The surface this binder covers, on a DNA-binding protein from Pseudomonadota, runs from a hydrophobic patch bordered by arginines along the target's C-terminal helix. The minibinder has 74 residues and lays its first helix across the site, supported by a loop and its other helices.

Target sequence: MDIPTYITLSEARNELSSIGVVLSDRQIKRAADKDAQGKRKLPFFVDPLTGTLKIEKGALVAAYRKLQVEAENNLQE

Starting binder: SSRRAQIAVLAFFQLLAVIGELPDEETFRFLSRRYGEENVKRAYRRFRKVQGKYVKDEEIAEGFERSARRVLGQ

Predicted starting complex, target first:
């Protein structure tokens, strides 16, 4: 049984840094913000138990992996 | 390899565009140290051609171009 791992904003910044994606505090906060339509740019949510932003670790890694696949395709075009 | 470096840099530019952030001078210096200045320049030139997929706001697009000119001389 796979159990999801939910991580904080700070932990998400550290996770991205461990794979070479270095974001400032402002940049990671902006990544968790909602756009003008109220959609979050990355799939962060407010944890109802703590009131803090969380993201599932697998979803964070998948979002960045999608950008890498797109970058590879874009370089070939 | 240079291709892997260019993919990494381009993916980073695409991420910044998605979150609505501009690379600052420190970001370009970090990327240049880690991946090589030529790879960063090549990735940025490719990013300019595809940025419409990621940047919908002309003000943000102009900001990207202005920042790259200041740091990369382009």
């Amino acid at each position: 049984m796979d159990i999801p791992t939910y991580i904080t904003l700070s932990e998400a910044r550290n996770e991205l840094s461990s794979i070479g994606v270095v974001l400032s505090d402002r940049q990671i906060k902006r990544a968790a913000d909602k756009d003008a339509q109220g959609k979050r740019k990355l799939p962060f949510f407010v944890d109802p138990l703590t009131g803090t932003l969380k993201i599932e670790k697998g979803a964070l890694v998948a979002a960045y992996r999608k950008l890498q696949v797109e970058a590879e395709n874009n370089l070939q075009e | 390899s240079s291709r892997r470096a260019q993919i990494a840099v381009l993916a980073f530019f695409q991420l910044l565009a998605v979150i609505g952030e501009l690379p600052d001078e420190e970001t370009f210096r970090f990327l240049s140290r880690r991946y090589g200045e030529e790879n960063v320049k090549r990735a940025y030139r490719r990013f300019r051609k595809v940025q419409g997929k990621y940047v919908k706001d002309e003000e943000i697009a102009e900001g990207f171009e202005r920042s790259a000119r200041r740091v990369l001389g382009q």

All structures and binding outcomes here are computed from models, not measured. Each step mutates the running best, initially the starting binder.

What happens with Gln6Asn and Ile19Gln? Binder Gln6 rests on target Leu75, while Ile19 touches target Gln27 and Ala31 and hydrogen-bonds through its backbone to Lys41. The pair comes out far behind in the prediction. No reliable bound arrangement emerges, possibly because a hydrophobic contact turns polar, though either mutation could be responsible.

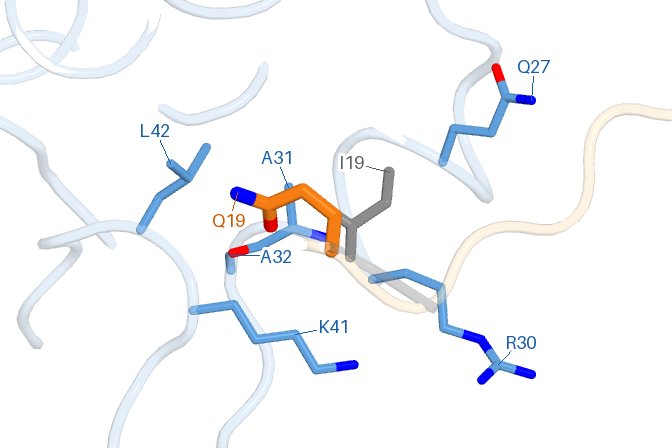
Ile19Gln, overlaid on the earlier design's pose, shows the old side chain in gray, the new in orange, and target residues including Gln27, Ala31 and Lys41 in blue. Dashes in these pictures mark polar contacts in a single prediction; some don't hold up in repeat predictions, and the text doesn't count them.

How do Phe12Ile and Tyr54Arg fare? Phe12 lies across target Val21, Val22 and Leu23, and Tyr54 hydrogen-bonds to target Glu70 and Asn74. A weaker binder is expected. Ile12 reaches only Val21 and Arg54 finds no lasting partner, so losing either ring may matter.

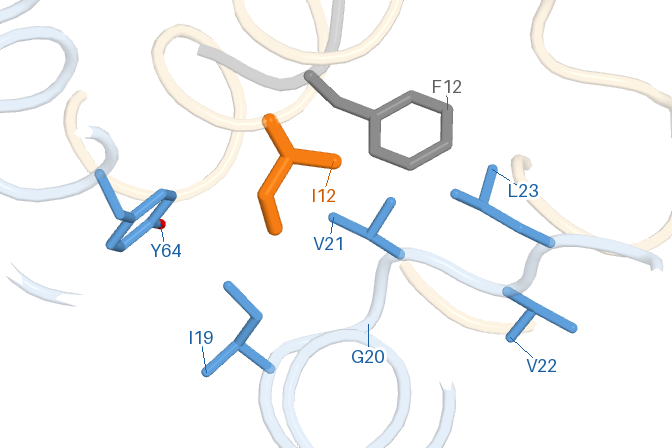
Phe12Ile is shown beside target Val21, Val22 and Leu23.

What does Ala11Trp do? Ala11, in the first helix, sits against target Tyr64 and Gln68. This variant falls far behind in the prediction. Tryptophan adds contact with target Leu67 and a hydrogen bond to the Tyr64 backbone, but binder Phe12 loses target Val22 and binder Leu15 loses target Leu23. Its bulk probably displaces its neighbors.

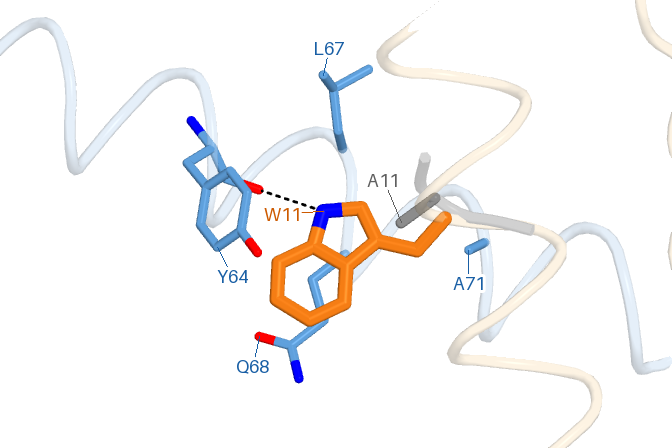
Ala11Trp appears with target Tyr64, Leu67 and Gln68.

What about Gln14Met with Lys53Gln? Gln14 touches target Ala71 and hydrogen-bonds to Asn74 and the Leu67 backbone; Lys53 bonds to target Asn74 and forms a salt bridge with Glu77. Predicted binding is about level, and the running best stays. Met14 keeps only Ala71 and Gln53 has no stable contact, suggesting that those polar bonds bring little net benefit here.

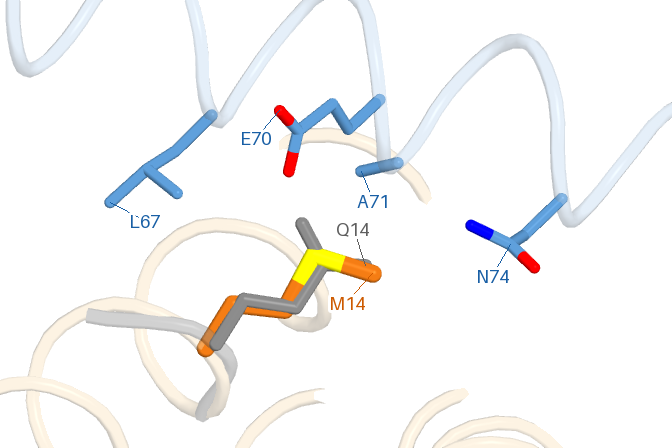
Gln14Met is drawn with target Leu67, Ala71 and Asn74.

What follows from Leu22Pro? Leu22, in the loop after the first helix, only grazes target Gln27. The variant comes out ahead in the prediction and becomes the running best. Proline makes no persistent contact itself, but binder Leu16 now meets target Gln27 and binder Glu21 settles against target Arg26. Its ring may stiffen the loop in a useful shape.

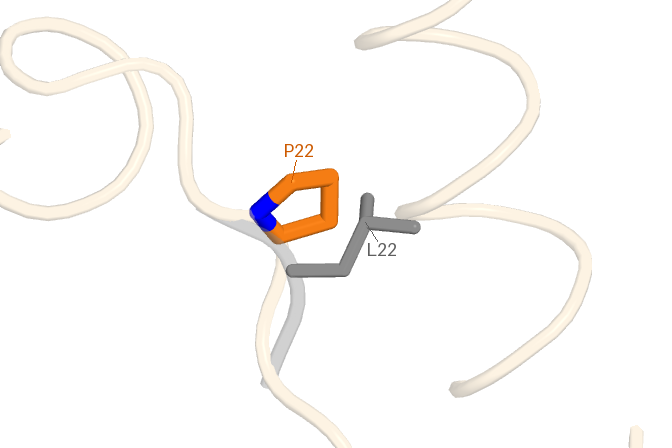
Leu22Pro is shown with no target residue near enough to draw.

How do Ala8Arg and Arg46Lys compare? Ala8 brushes target Tyr64, while Arg46, in the third helix, touches target Asn74 and Leu75 and bonds to the Glu77 backbone. The result is expected to be a stronger binder, and both mutations carry forward. Lys46 keeps those contacts and adds a hydrogen bond to the Asn74 backbone; Arg8 merely skims target Tyr64 and Gln68. Lysine may suit the end of the target helix, but its contribution is not isolated.

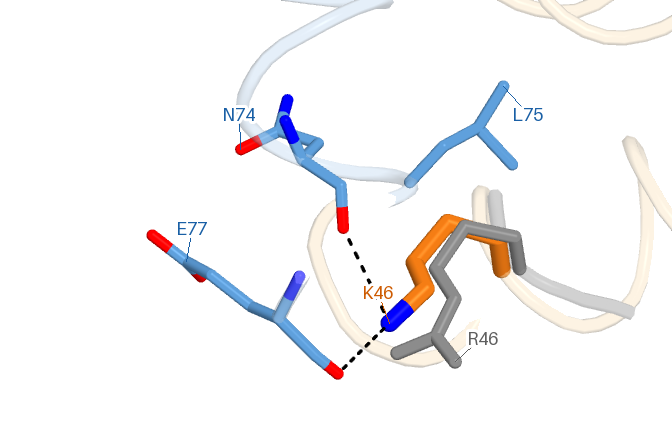
Arg46Lys sits beside target Asn74, Leu75 and Glu77.

What comes of Gln6Trp with Ile19Phe? Gln6 now hardly reaches target Leu75, while Ile19 still meets target Gln27, Ala31 and Lys41. The prediction puts this pair far behind. The models give no dependable placement, perhaps because one or both rings are too large to fit.

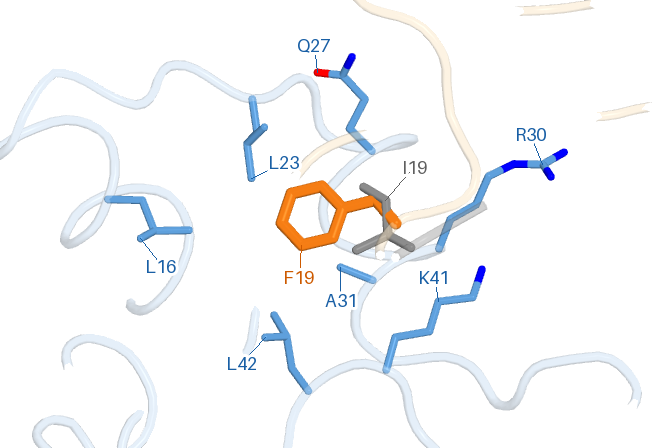
Ile19Phe is seen among target Leu23, Gln27, Ala31 and Lys41.

What is the effect of Arg3Glu? Arg3 lightly touches target Glu72, Leu75 and Gln76. Expected binding is essentially unchanged, and the mutation is not kept. Glu3 just grazes Leu75, so this position is probably too peripheral for charge reversal to matter.

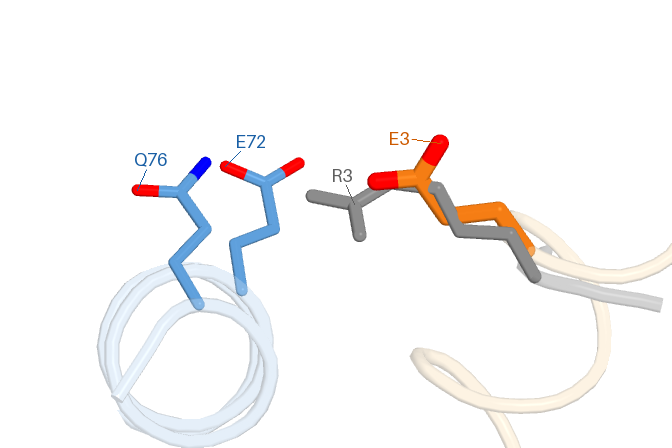
Arg3Glu appears near target Glu72 and Gln76.

And Ala11Glu with Ile19Thr? Ala11 faces target Tyr64 and Gln68, and Ile19 contacts target Gln27, Ala31 and Lys41. A much weaker binder is predicted. No convincing complex forms, which could reflect a crowded charge at position 11, less hydrophobic surface at 19, or both.

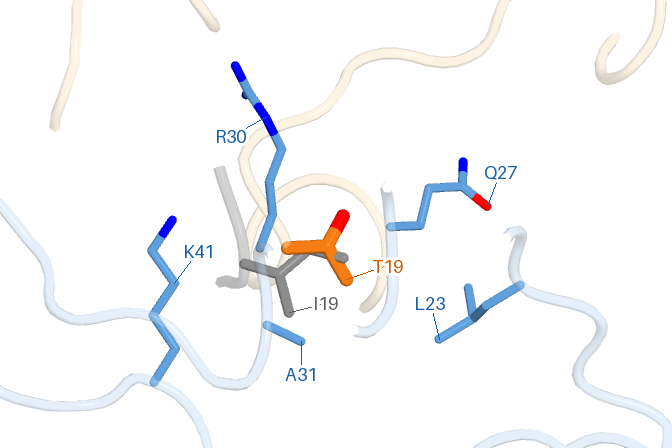
Ile19Thr is drawn with target Gln27, Ala31 and Lys41.

Where do Ala11Phe and Gln14Met land? Ala11 touches target Tyr64 and Gln68, and Gln14 engages target Leu67, Ala71 and Asn74. They come out far behind in the prediction. Phe11 adds target Val21 and Leu67, and Met14 lies against target Leu67, Glu70 and Ala71, but binder Leu15 loses target Leu23. Since Gln14Met is tolerated in an earlier pairing, the ring is the likelier cause.

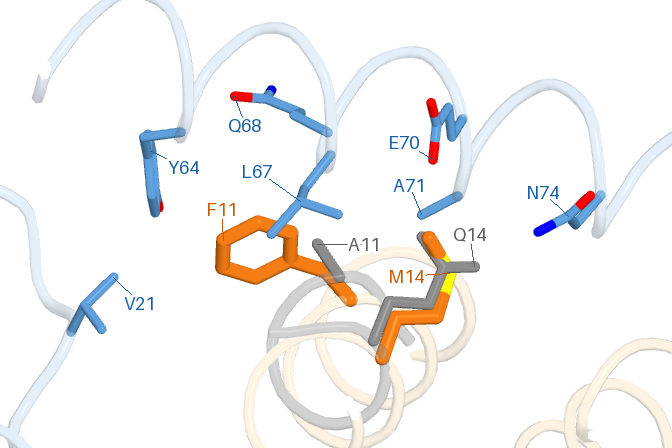
Ala11Phe and Gln14Met face target Val21, Tyr64, Leu67 and Ala71.

What do Leu15Phe and Thr27Gln change? Leu15 rests on target Leu23 and Leu67, while Thr27, in the second helix, scarcely meets target Gln27. This step comes out ahead in the prediction, and both mutations join the running best. Phe15 reaches target Leu16, Val21, Leu23, Leu42, Tyr64 and Leu67, although binder Ala11 and Phe12 give up some contact. Binder Gln27 hydrogen-bonds to the target's Val22 backbone and Gln27, which also bonds to the backbone of binder Pro22. Fuller hydrophobic packing, the new bonds, or both may explain the gain.

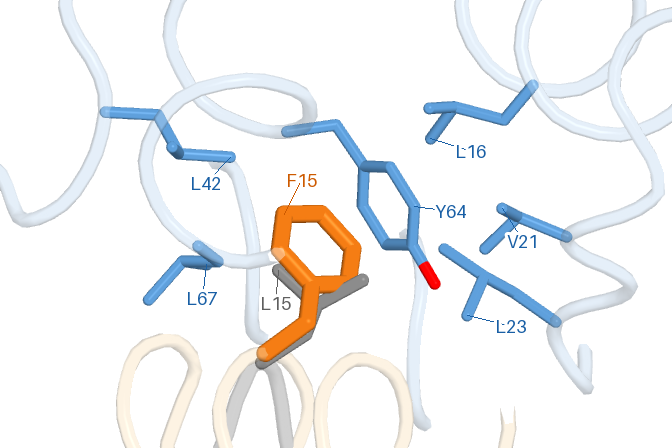
Leu15Phe is shown among target Leu16, Val21, Leu23, Leu42, Tyr64 and Leu67.

How does Ala11Asp do? Ala11 now rests only on target Gln68. The variant is expected to be a weaker binder. Aspartate hydrogen-bonds to target Tyr64 and the Gln68 backbone, so the contacts alone do not explain the drop. Stripping water from its charge may cost more than the bonds repay.

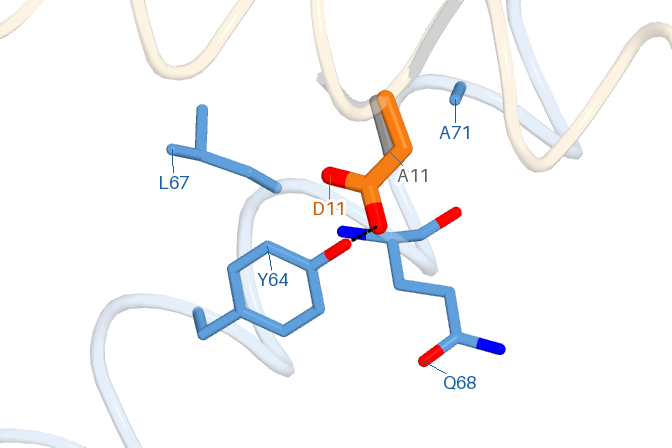
Ala11Asp lies beside target Tyr64 and Gln68.

What about Ala11Val? The methyl group being enlarged sits against target Gln68. This variant comes out behind in the prediction. Valine touches target Tyr64, Leu67 and Gln68, but binder Phe15 loses target Leu23 and Tyr64, suggesting that even modest bulk disturbs the neighboring packing.

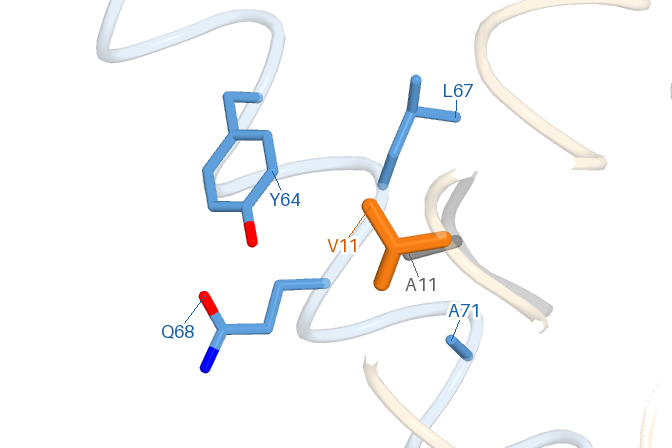
Ala11Val appears with target Tyr64, Leu67 and Gln68.

What results from Phe12Met and Lys53Glu? Phe12 contacts target Val21, and Lys53 hydrogen-bonds to target Asn74. Binding is predicted to weaken. Met12 keeps Val21, Glu53 holds no regular contact, and binder Phe15 loses target Leu23. The missing ring may matter, as may a negative charge near the target's acidic C-terminus.

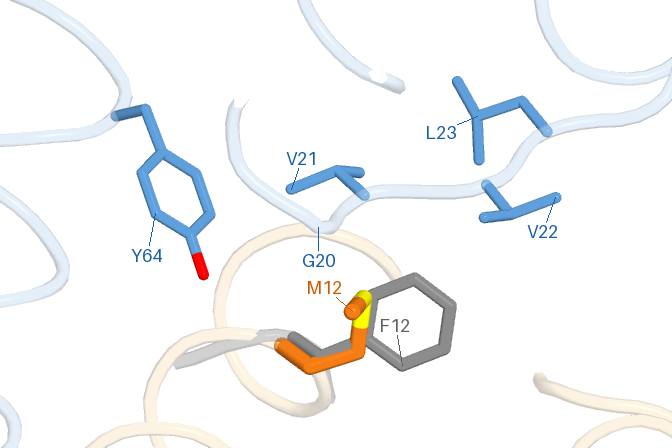
Phe12Met is drawn beside target Val21, Val22 and Leu23.

How do Leu10Tyr and Ala11Gly turn out? Leu10 lies on target Ala71 and Leu75, and Ala11 on target Gln68. The prediction places them far behind. Tyr10 adds a hydrogen bond to target Asn74, Gly11 makes only faint contact, and binder Gln14 and Lys46 lose their bonds to that asparagine. Tyrosine may compete for it, while glycine may loosen the helix.

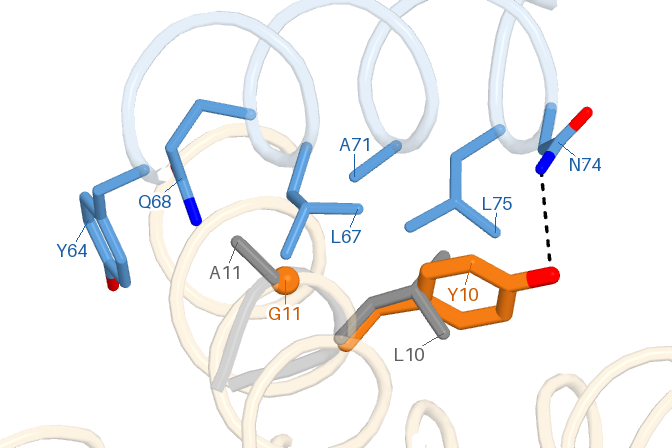
Leu10Tyr and Ala11Gly face target Gln68, Ala71, Asn74 and Leu75.

What if Ala11Val comes with Glu21Asn? Ala11 touches target Gln68, while Glu21, in the loop, meets target Gln27 and forms salt bridges with Arg26 and Arg30. A much weaker binder is expected. Val11 spreads onto target Tyr64, Leu67 and Ala71, Asn21 contacts only target Gln27, and binder Ile19 loses its bond to target Lys41. Valine alone costs less, so the lost salt bridges probably add to the damage.

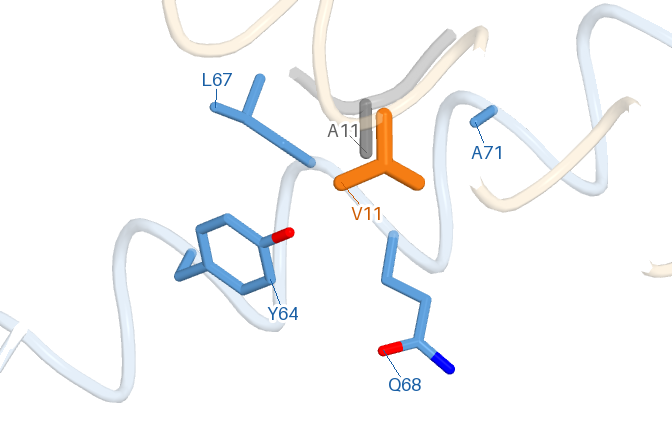
Ala11Val is seen with target Tyr64, Leu67, Gln68 and Ala71.

What happens with Phe15Gln? Phe15 occupies the hydrophobic patch around target Leu23, Leu42 and Tyr64. The variant comes out far behind in the prediction. Gln15 retains only target Leu67, and binder Ile19 again loses target Lys41. A polar amide is probably a poor substitute for a ring among these nonpolar groups.

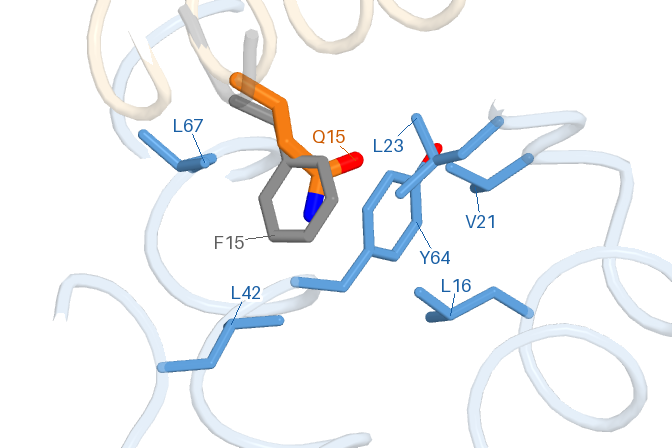
Phe15Gln is shown among target Leu16, Val21, Leu23, Leu42, Tyr64 and Leu67.

The best design overall carries Ala8Arg, Leu15Phe, Leu22Pro, Thr27Gln and Arg46Lys. It comes out far ahead of the start in the prediction, with a confidently modelled interface.

Its sequence: SSRRAQIRVLAFFQFLAVIGEPPDEEQFRFLSRRYGEENVKRAYRKFRKVQGKYVKDEEIAEGFERSARRVLGQ

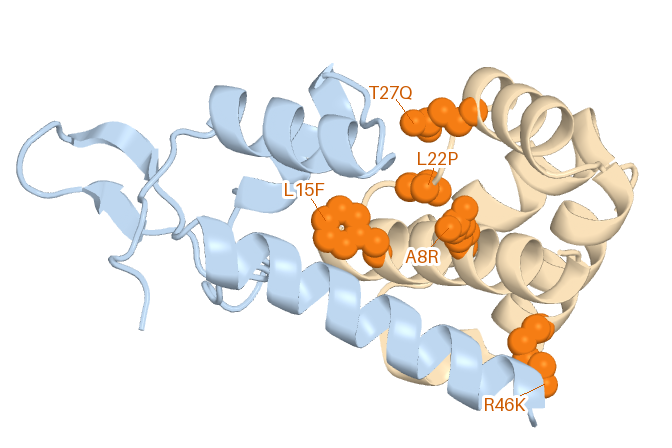
The final complex shows the target in pale blue and the binder in pale orange, with side chains that differ from the start as orange spheres.

What, then, does this target want from a binder? The predictions favor a hydrophobic face on the first helix: Phe15 in the central patch, Phe12 and Ile19 beside it, and Ile7 and Leu10 against target Leu75. At binder position 11 they favor alanine, since larger or charged replacements fall behind even when they add contacts.

Around that core, they favor an acidic Glu21 facing the target's arginines, proline at 22, and hydrogen-bonding side chains at binder positions 27, 46 and 54, though much of this evidence comes from paired mutations. Binder position 3 appears tolerant, as do 14 and 53 in one pairing. The predictions argue against crowding position 11, putting a polar residue at 15, replacing Ile19 with polar or aromatic residues, and removing the charge at 21.